Nanobody design against the LeuA allosteric domain

A glutamate with two acidic neighbours sits on a helix beside a patch of alanines and leucines in the allosteric (dimerisation) domain of 2-isopropylmalate synthase LeuA from a Gemmatimonadaceae bacterium. This surface was the site for a 115-residue nanobody. Every structure and outcome described here was predicted by a model, and none was checked in the laboratory.

Target sequence: MTVRAGSETYTGEASGVETSRARGELAATAAVRALAPLLADGVSLGFESCTSVNAADRDFAFVVVSGRSGRETTVLSGSCEVRDSLETAAVLAVLDATERWMERGGAR

Starting nanobody: EVQLVESGGGLVQTGDSLRLSCAASGSNFDQSIFAWFRQAPGKQRELVARVTRKVYTGYADFAKVRFTISRDTAKQTVYLQMSSLRPEDTAVYYCAVLELTPWYWGQGTQVTVSS

In silico complex, binder last:
């Protein structure tokens, strides 16, 4: 089984390779899943991406999340400065991305 | 390490009020979502109310009129004011916090409403 840099990467069973970006994506995915109990009936959130962005000599976690309500899909984005860890910033960026949408009917 | 301690539960009669308290320590209180969940015997745990870091609140349908969630940052405490209690409200009530994943849960406090 092979993991290829710069191309498609596929496998869960044999790969133990983990990167800073992968840790951020796992943390953001977990945050999206943790929000599920708060969502209104027929509403869901989906994780799209998490990346590190350097701006103004500071590092940020930048996340994209999709919010679905009925047949509508809304693309949401959020960010948080990395202070302690990318994982913490990724979770907080998910909360940033979803807060307004949840208050506009995404959440109970 | 986050710690949540619920209090205020007990045995009451239909129509009574109760206030539940959740003392939080070790959390980044202002950056966290707090919620109350409940679990009745034989049922799945369900959301009662939530309060966000910007103090927006949300409620399950059964709680919208009768229950109020609030937070006091100075005391690091979250409250659930319950009024017009019914036997159907009998459950263990859990305080929970989402600071980072996963949710942290308190030990729960029993609320029993007799007819």
């Amino acid at each position: 089984m092979t993991v290829r840099a710069g191309s498609e990467t596929y496998t869960g069973e044999a790969s133990g390779v983990e990167t800073s970006r992968a840790r951020g994506e796992l943390a953001a995915t977990a945050a999206v899943r943790a929000l599920a109990p708060l969502l209104a009936d027929g509403v869901s959130l989906g994780f799209e991406s998490c990346t590190s962005v350097n701006a103004a000599d500071r590092d940020f976690a930048f996340v994209v999340v999709s919010g679905r309500s009925g047949r509508e899909t809304t693309v949401l984005s959020g960010s948080c400065e990395v202070r302690d860890s990318l994982e913490t910033a990724a979770v907080l960026a998910v909360l940033d991305a979803t807060e307004r949408w949840m208050e506009r009917g995404g959440a109970r | 390490e986050v710690q949540l301690v619920e209090s205020g539960g007990g045995l009451v009669q239909t129509g009574d009020s109760l206030r539940l308290s959740c003392a939080a320590s070790g959390s980044n209180f202002d950056q966290s979502i707090f919620a109350w969940f409940r679990q009745a015997p034989g049922k799945q745990r369900e959301l009662v109310a939530r309060v966000t870091r910007k103090v927006y609140t949300g409620y399950a349908d059964f709680a919208k009129v009768r229950f109020t969630i609030s937070r006091d940052t100075a005391k690091q405490t979250v409250y659930l004011q319950m009024s017009s209690l019914r036997p159907e409200d009998t459950a263990v009530y859990y305080c929970a916090v989402l600071e980072l994943t996963p949710w942290y849960w308190g030990q729960g406090t029993q609320v029993t409403v007799s007819s």

Numbering runs sequentially along each chain and follows no antibody scheme. At the start, the binder's CDR2 faced the target's E99 and E103, while CDR3 lay across the target's A30, A31, A34, T88 and V91. Several binder residues surrounded the target's L38.

The first variant combined R53I and L100Y. The binder's R53 had formed a salt bridge with the target's E99 and packed on L95, while L100 lay against the target's T88 and V91. It ranked far worse than the start. Isoleucine kept only L95, tyrosine kept only T88, and the binder's K54 also lost its bridge to E99. Lost charge pairing and a poorly fitting ring could both have contributed.

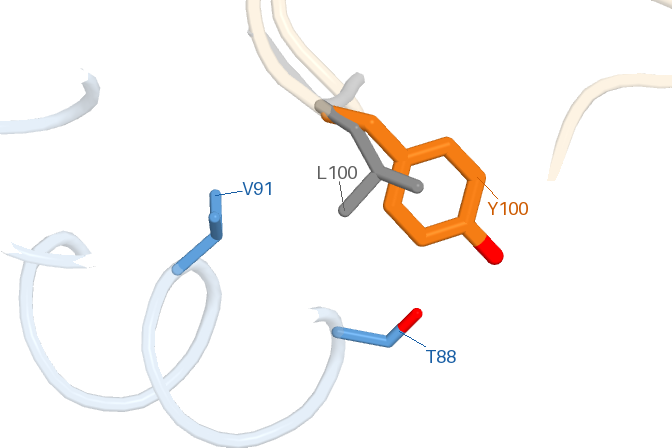
L100Y near the target's T88 and V91, with the old side chain gray, the new one orange and target residues blue. Dashes in these pictures mark polar contacts in a single prediction; the description keeps to bonds found in a majority of the models.

T101A and P102R changed CDR3, where T101 rested on the target's A30 and A31 and P102 made no steady contact. The pair ranked better and became the running best. Alanine kept both contacts and arginine found no lasting partner. Elsewhere, the binder's R50 gained a hydrogen bond to the target's M102 backbone, T52 met E99, and K54 left E99. The contacts at the mutated positions did not explain the gain.

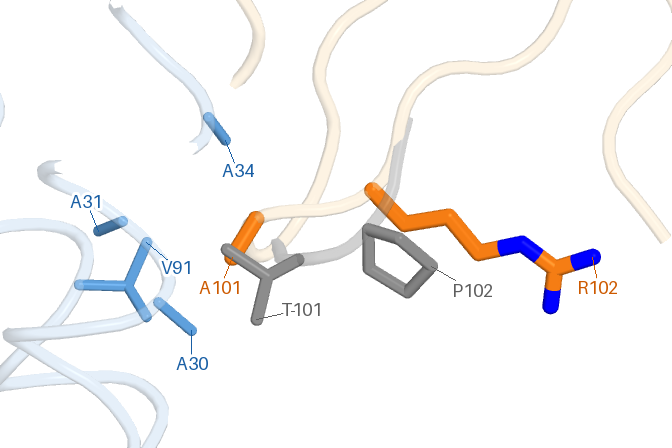
T101A and P102R beside the target's A30, A31, A34 and V91.

Next came R50Q, Y59D and A101V. R50 had packed on the target's L38 and M102 and held that backbone bond, Y59 grazed the target's R108, and A101 covered its A30 and A31. The ranking stayed about level, so the running best stood. Glutamine retained only L38 and aspartate had no steady partner, but valine added V91 and the binder's T52 bonded to E103. Gains and losses may have cancelled.

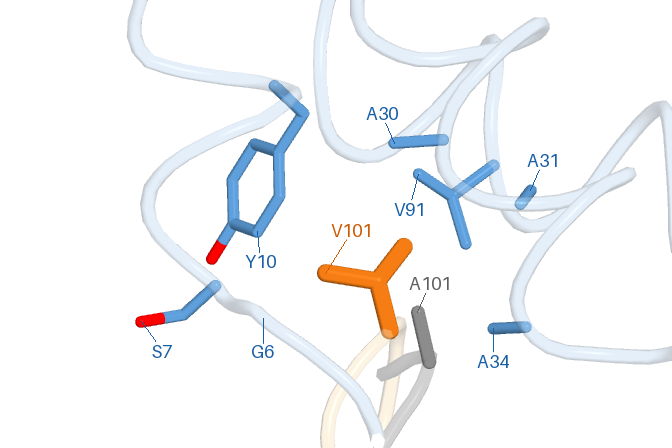
A101V among the target's A30, A31, A34 and V91.

I33Y and K54V replaced an isoleucine lying on the target's L38 and a lysine now paired with its D96. Little change in affinity was predicted, and neither was kept. Tyrosine spread over the target's L35, L38, L95 and E99 and hydrogen-bonded to E99, whereas valine only brushed E99. The broader packing perhaps offset the lost salt bridge.

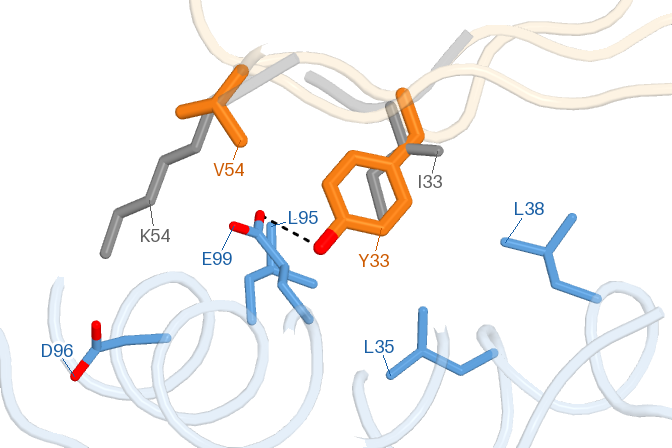
I33Y and K54V with the target's L35, L38, L95, D96 and E99.

The same two residues were mutated again in I33F, T52K and K54N, along with a threonine that packed on the target's E99. This variant ranked alongside the running best without replacing it. The pose shifted, phenylalanine stayed on L38, and the new lysine bridged to E99. The D96 pairing and R50's backbone bond disappeared, so one salt bridge may simply have substituted for another.

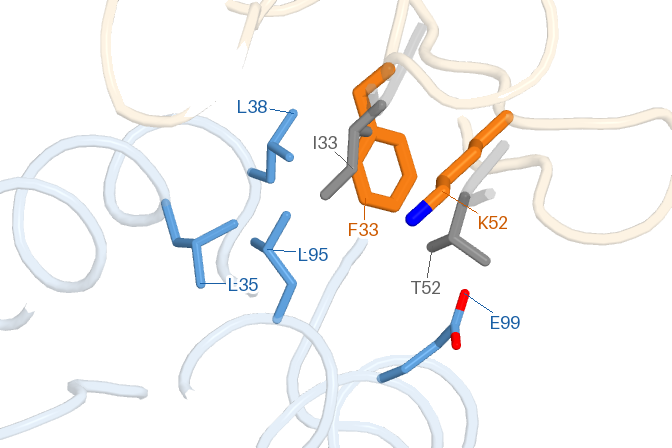
I33F and T52K near the target's L35, L38, L95 and E99.

I33Y was then paired with L98R, altering the contact with the target's L38 and a CDR3 leucine seated on its A34 and L35. Affinity was expected to fall sharply. The model could not place this binder with confidence. Since Y33 had been tolerated earlier, the likelier cause was arginine, whose charge would be costly to bury against nonpolar side chains.

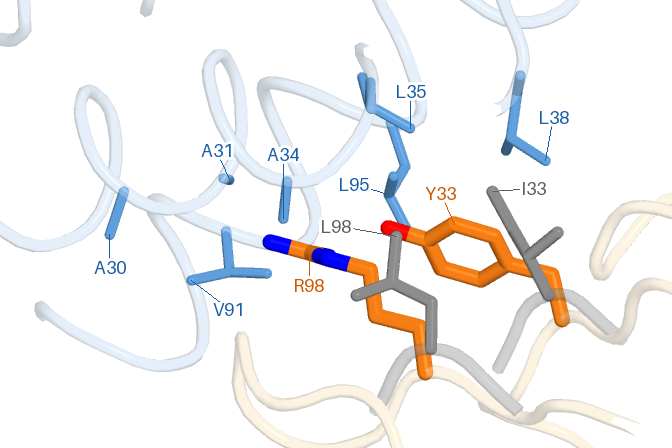
I33Y and L98R, laid onto the earlier pose, with the target's A34, L35 and L38.

Another variant carried A35Y, Y59F and L98N. The binder's A35 and Y59 had only skimmed the target's L38 and R108, respectively, while L98 sat on its A34 and L35. It ranked far worse. The nanobody adopted a different pose, with Y35 on the target's L95 and bonded to E99, N98 bonded to D96, and F59 just reaching L38. The new hydrogen bonds apparently could not make up for the original seating.

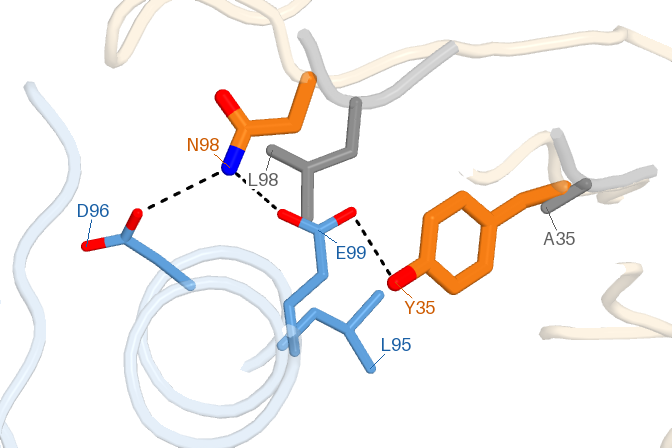
L98N and A35Y with the target's L95, D96 and E99, the old binder laid onto the new pose.

Q31N, K54R and A101T changed residues touching the target's L92, its D96, and its A30 and A31, in that order. Together they were expected to enhance affinity, and all were carried forward. Each kept its predecessor's contacts, the restored threonine added V91, and the binder's T52 hydrogen-bonded to E99. Fuller packing may have helped, though V101 had also reached V91 in a variant that brought no gain.

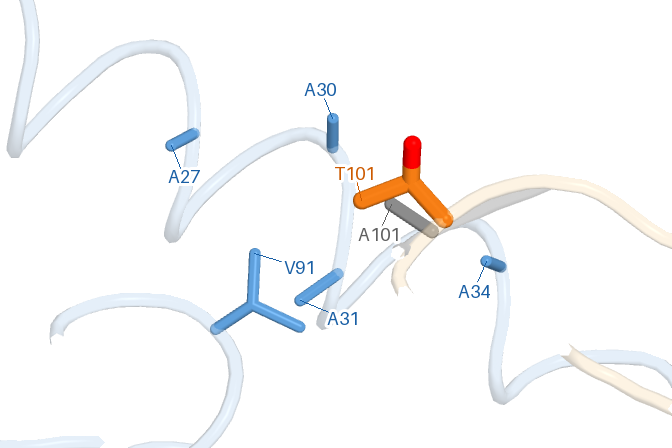
A101T beside the target's A27, A30, A31, A34 and V91.

T101M and W103I followed. T101 covered the target's A30, A31 and V91, while W103 packed on its P37 and L38 and hydrogen-bonded to the A34 backbone. The variant ranked far below the running best. Methionine traded A31 for A27, and isoleucine kept only P37. Isoleucine has neither a broad ring nor a side-chain donor, which plausibly mattered, although methionine may have shared the blame.

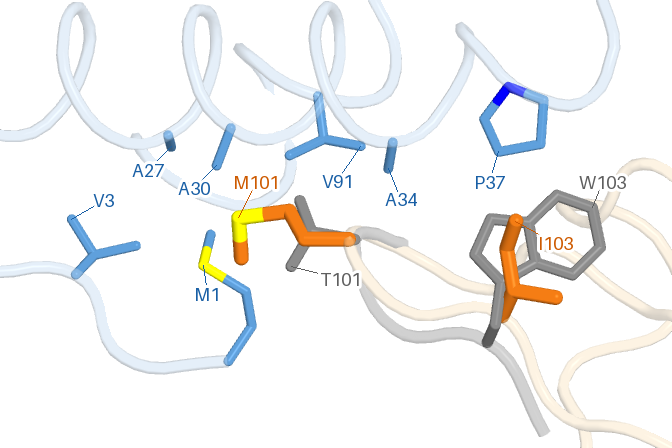
T101M and W103I with the target's A27, A30, A34, P37 and V91.

R53G and R54L replaced the CDR2 arginines paired with the target's E99 and D96. This was expected to reduce affinity. Neither new residue made steady contact, and the binder's T52 lost its bond to E99. The acidic patch was probably left short of partners, and glycine may also have loosened the loop.

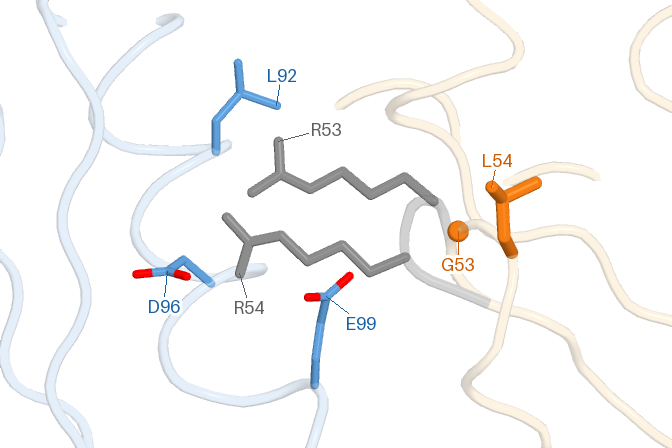
R53G and R54L near the target's L92, D96 and E99.

V55G and W103Y changed a valine with no steady contact and the tryptophan bonded to the target's A34 backbone beside P37 and L38. The result ranked better and became the running best. Tyrosine preserved the bond and packed on A34 and P37, while the binder's F37 moved from P37 to L38 and R50 bonded to the L38 backbone. Glycine made no steady contact, though R53 gained the target's L95. A smaller ring or a more pliable CDR2 could have improved the fit.

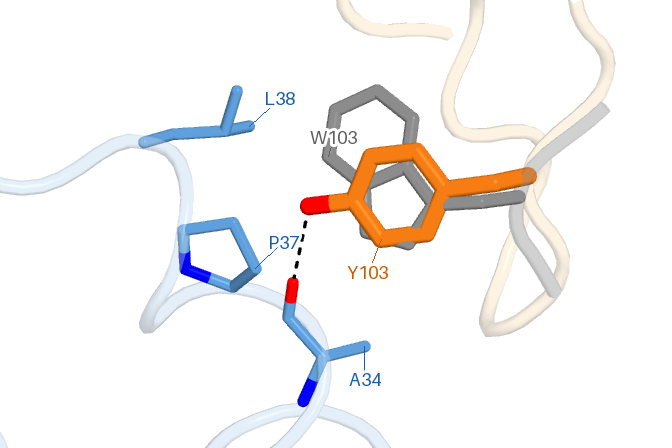
W103Y against the target's A34, P37 and L38.

In CDR1, N28D and N31Q replaced one asparagine without a steady partner and another lying on the target's L92. The ranking hardly moved, and neither was adopted. Aspartate stayed unengaged and glutamine lightly touched L92 and L95, suggesting that this edge contributed little.

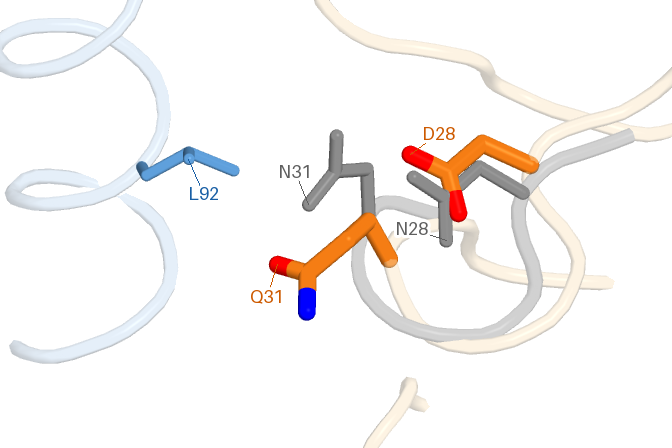
N31Q and N28D near the target's L92.

R53K came with G58L. The glycine had no steady contact, but R53 by now bridged to the target's E99, packed on L95 and E99, and bonded to the L92 backbone. The variant ranked worse. In a shifted pose, lysine scarcely reached E99, leucine landed on the target's L39 and A40, and the binder's R54 lost D96. Lysine may have lacked arginine's reach and multiple donors, or the added leucine may have displaced the loop.

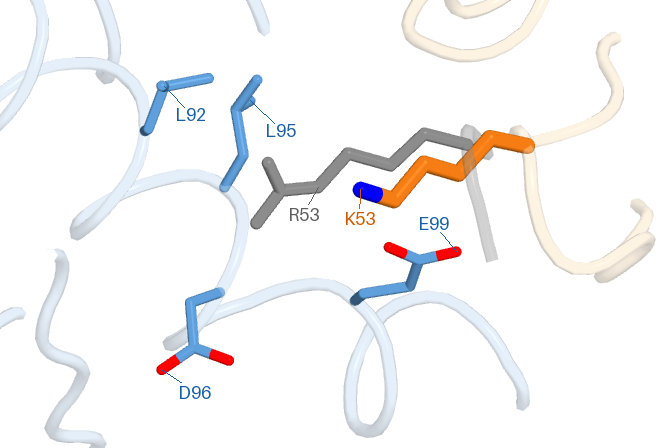
R53K with the target's L92, L95, D96 and E99.

R54F and L100F replaced an arginine bridging the target's D96 and E99 and a leucine lying on its V91 and L92. Reduced affinity was predicted. The pose shifted, and F54 kept only a backbone bond to E99. F100 exchanged L92 for T88, and the binder's T101 lost V91. As with Y100, a ring may have fitted poorly here, though the lost salt bridges offered another explanation.

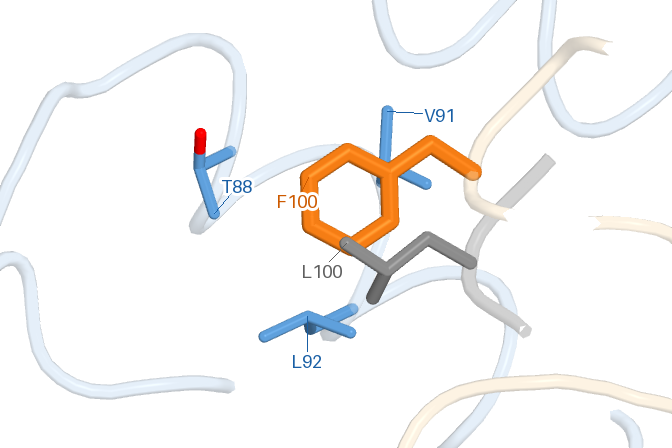
L100F beside the target's T88, V91 and L92.

N31W and T57H altered the residue on the target's L92 and a threonine whose backbone bonded to its E103. The variant ranked about the same and was set aside. Tryptophan covered both T88 and L92, while histidine barely met E103. Extra packing may have balanced the lost bond.

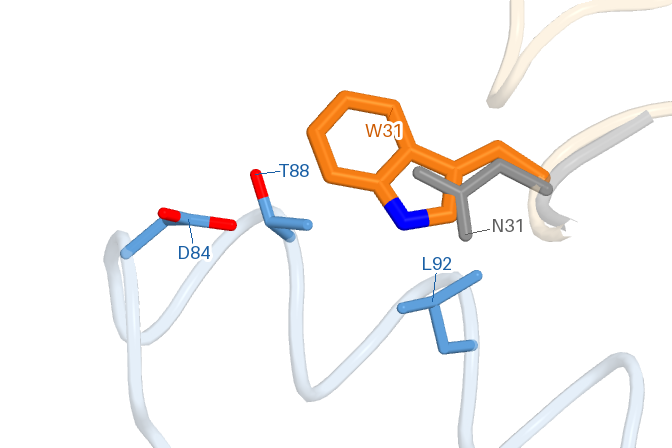
N31W near the target's D84, T88 and L92.

L98F and Y103R changed two residues resting on the target's A34, with Y103 also bonding to its backbone and touching P37. A large loss of affinity was expected. Phenylalanine lay on P37 and L38 instead, and arginine only grazed P37. Both had left A34, which likely undermined the seating of CDR3.

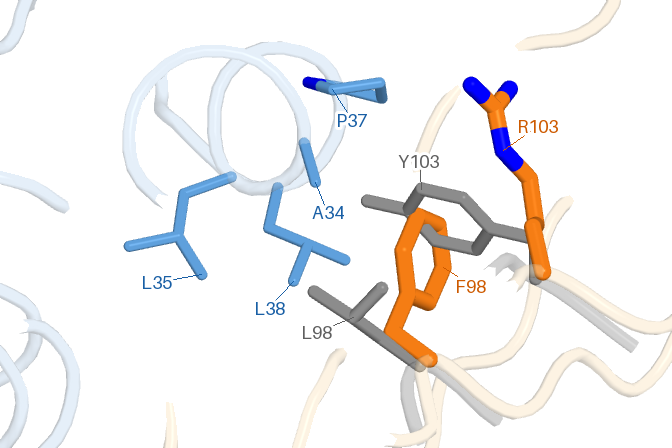
Y103R and L98F with the target's A34, L35, P37 and L38.

N31Q and R54K restored the starting residues at the positions contacting the target's L92 and its D96 and E99. No clear difference in ranking emerged, and the running best stood. Glutamine brushed L92 and L95, while lysine kept the D96 bridge and the backbone bond to E99. The second salt bridge therefore seemed dispensable.

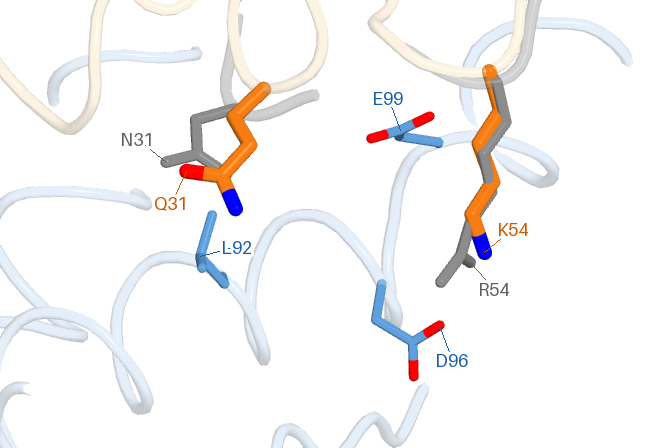
R54K and N31Q near the target's L92, D96 and E99.

The best design overall was the one formed by adding V55G and W103Y, which also carried Q31N, K54R and P102R. It ranked far better than the start, with a confidently predicted interface.

Final nanobody: EVQLVESGGGLVQTGDSLRLSCAASGSNFDNSIFAWFRQAPGKQRELVARVTRRGYTGYADFAKVRFTISRDTAKQTVYLQMSSLRPEDTAVYYCAVLELTRYYWGQGTQVTVSS

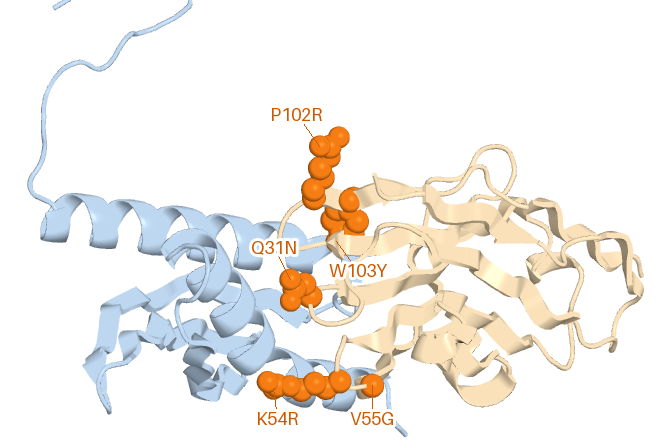
The final complex, with the target pale blue, the binder pale orange and side chains that differ from the start as orange spheres.

The predictions favored a binder that met the target's nonpolar patch with a closely fitting CDR3. That meant leucine at binder position 98 on the target's A34, leucine at 100 on V91 and L92, and a small residue such as threonine at 101 over A30 and A31. Position 103 suited an aromatic hydrogen-bond donor, tyrosine or tryptophan, directed at the A34 backbone. The binder's I33, F37, L47 and R50 enclosed the target's L38.

At the target's D96 and E99, the predictions favored arginine at binder position 53, supported by arginine or lysine at 54, whose charge could be given up when new contacts to E99 were made. Binder positions 31 and 33 tolerated larger rings. The changes to avoid were replacing R53 or L98, putting a ring at 100, and removing the ring at 103. Each came with other mutations, so these cautions rested on recurring patterns rather than isolated effects.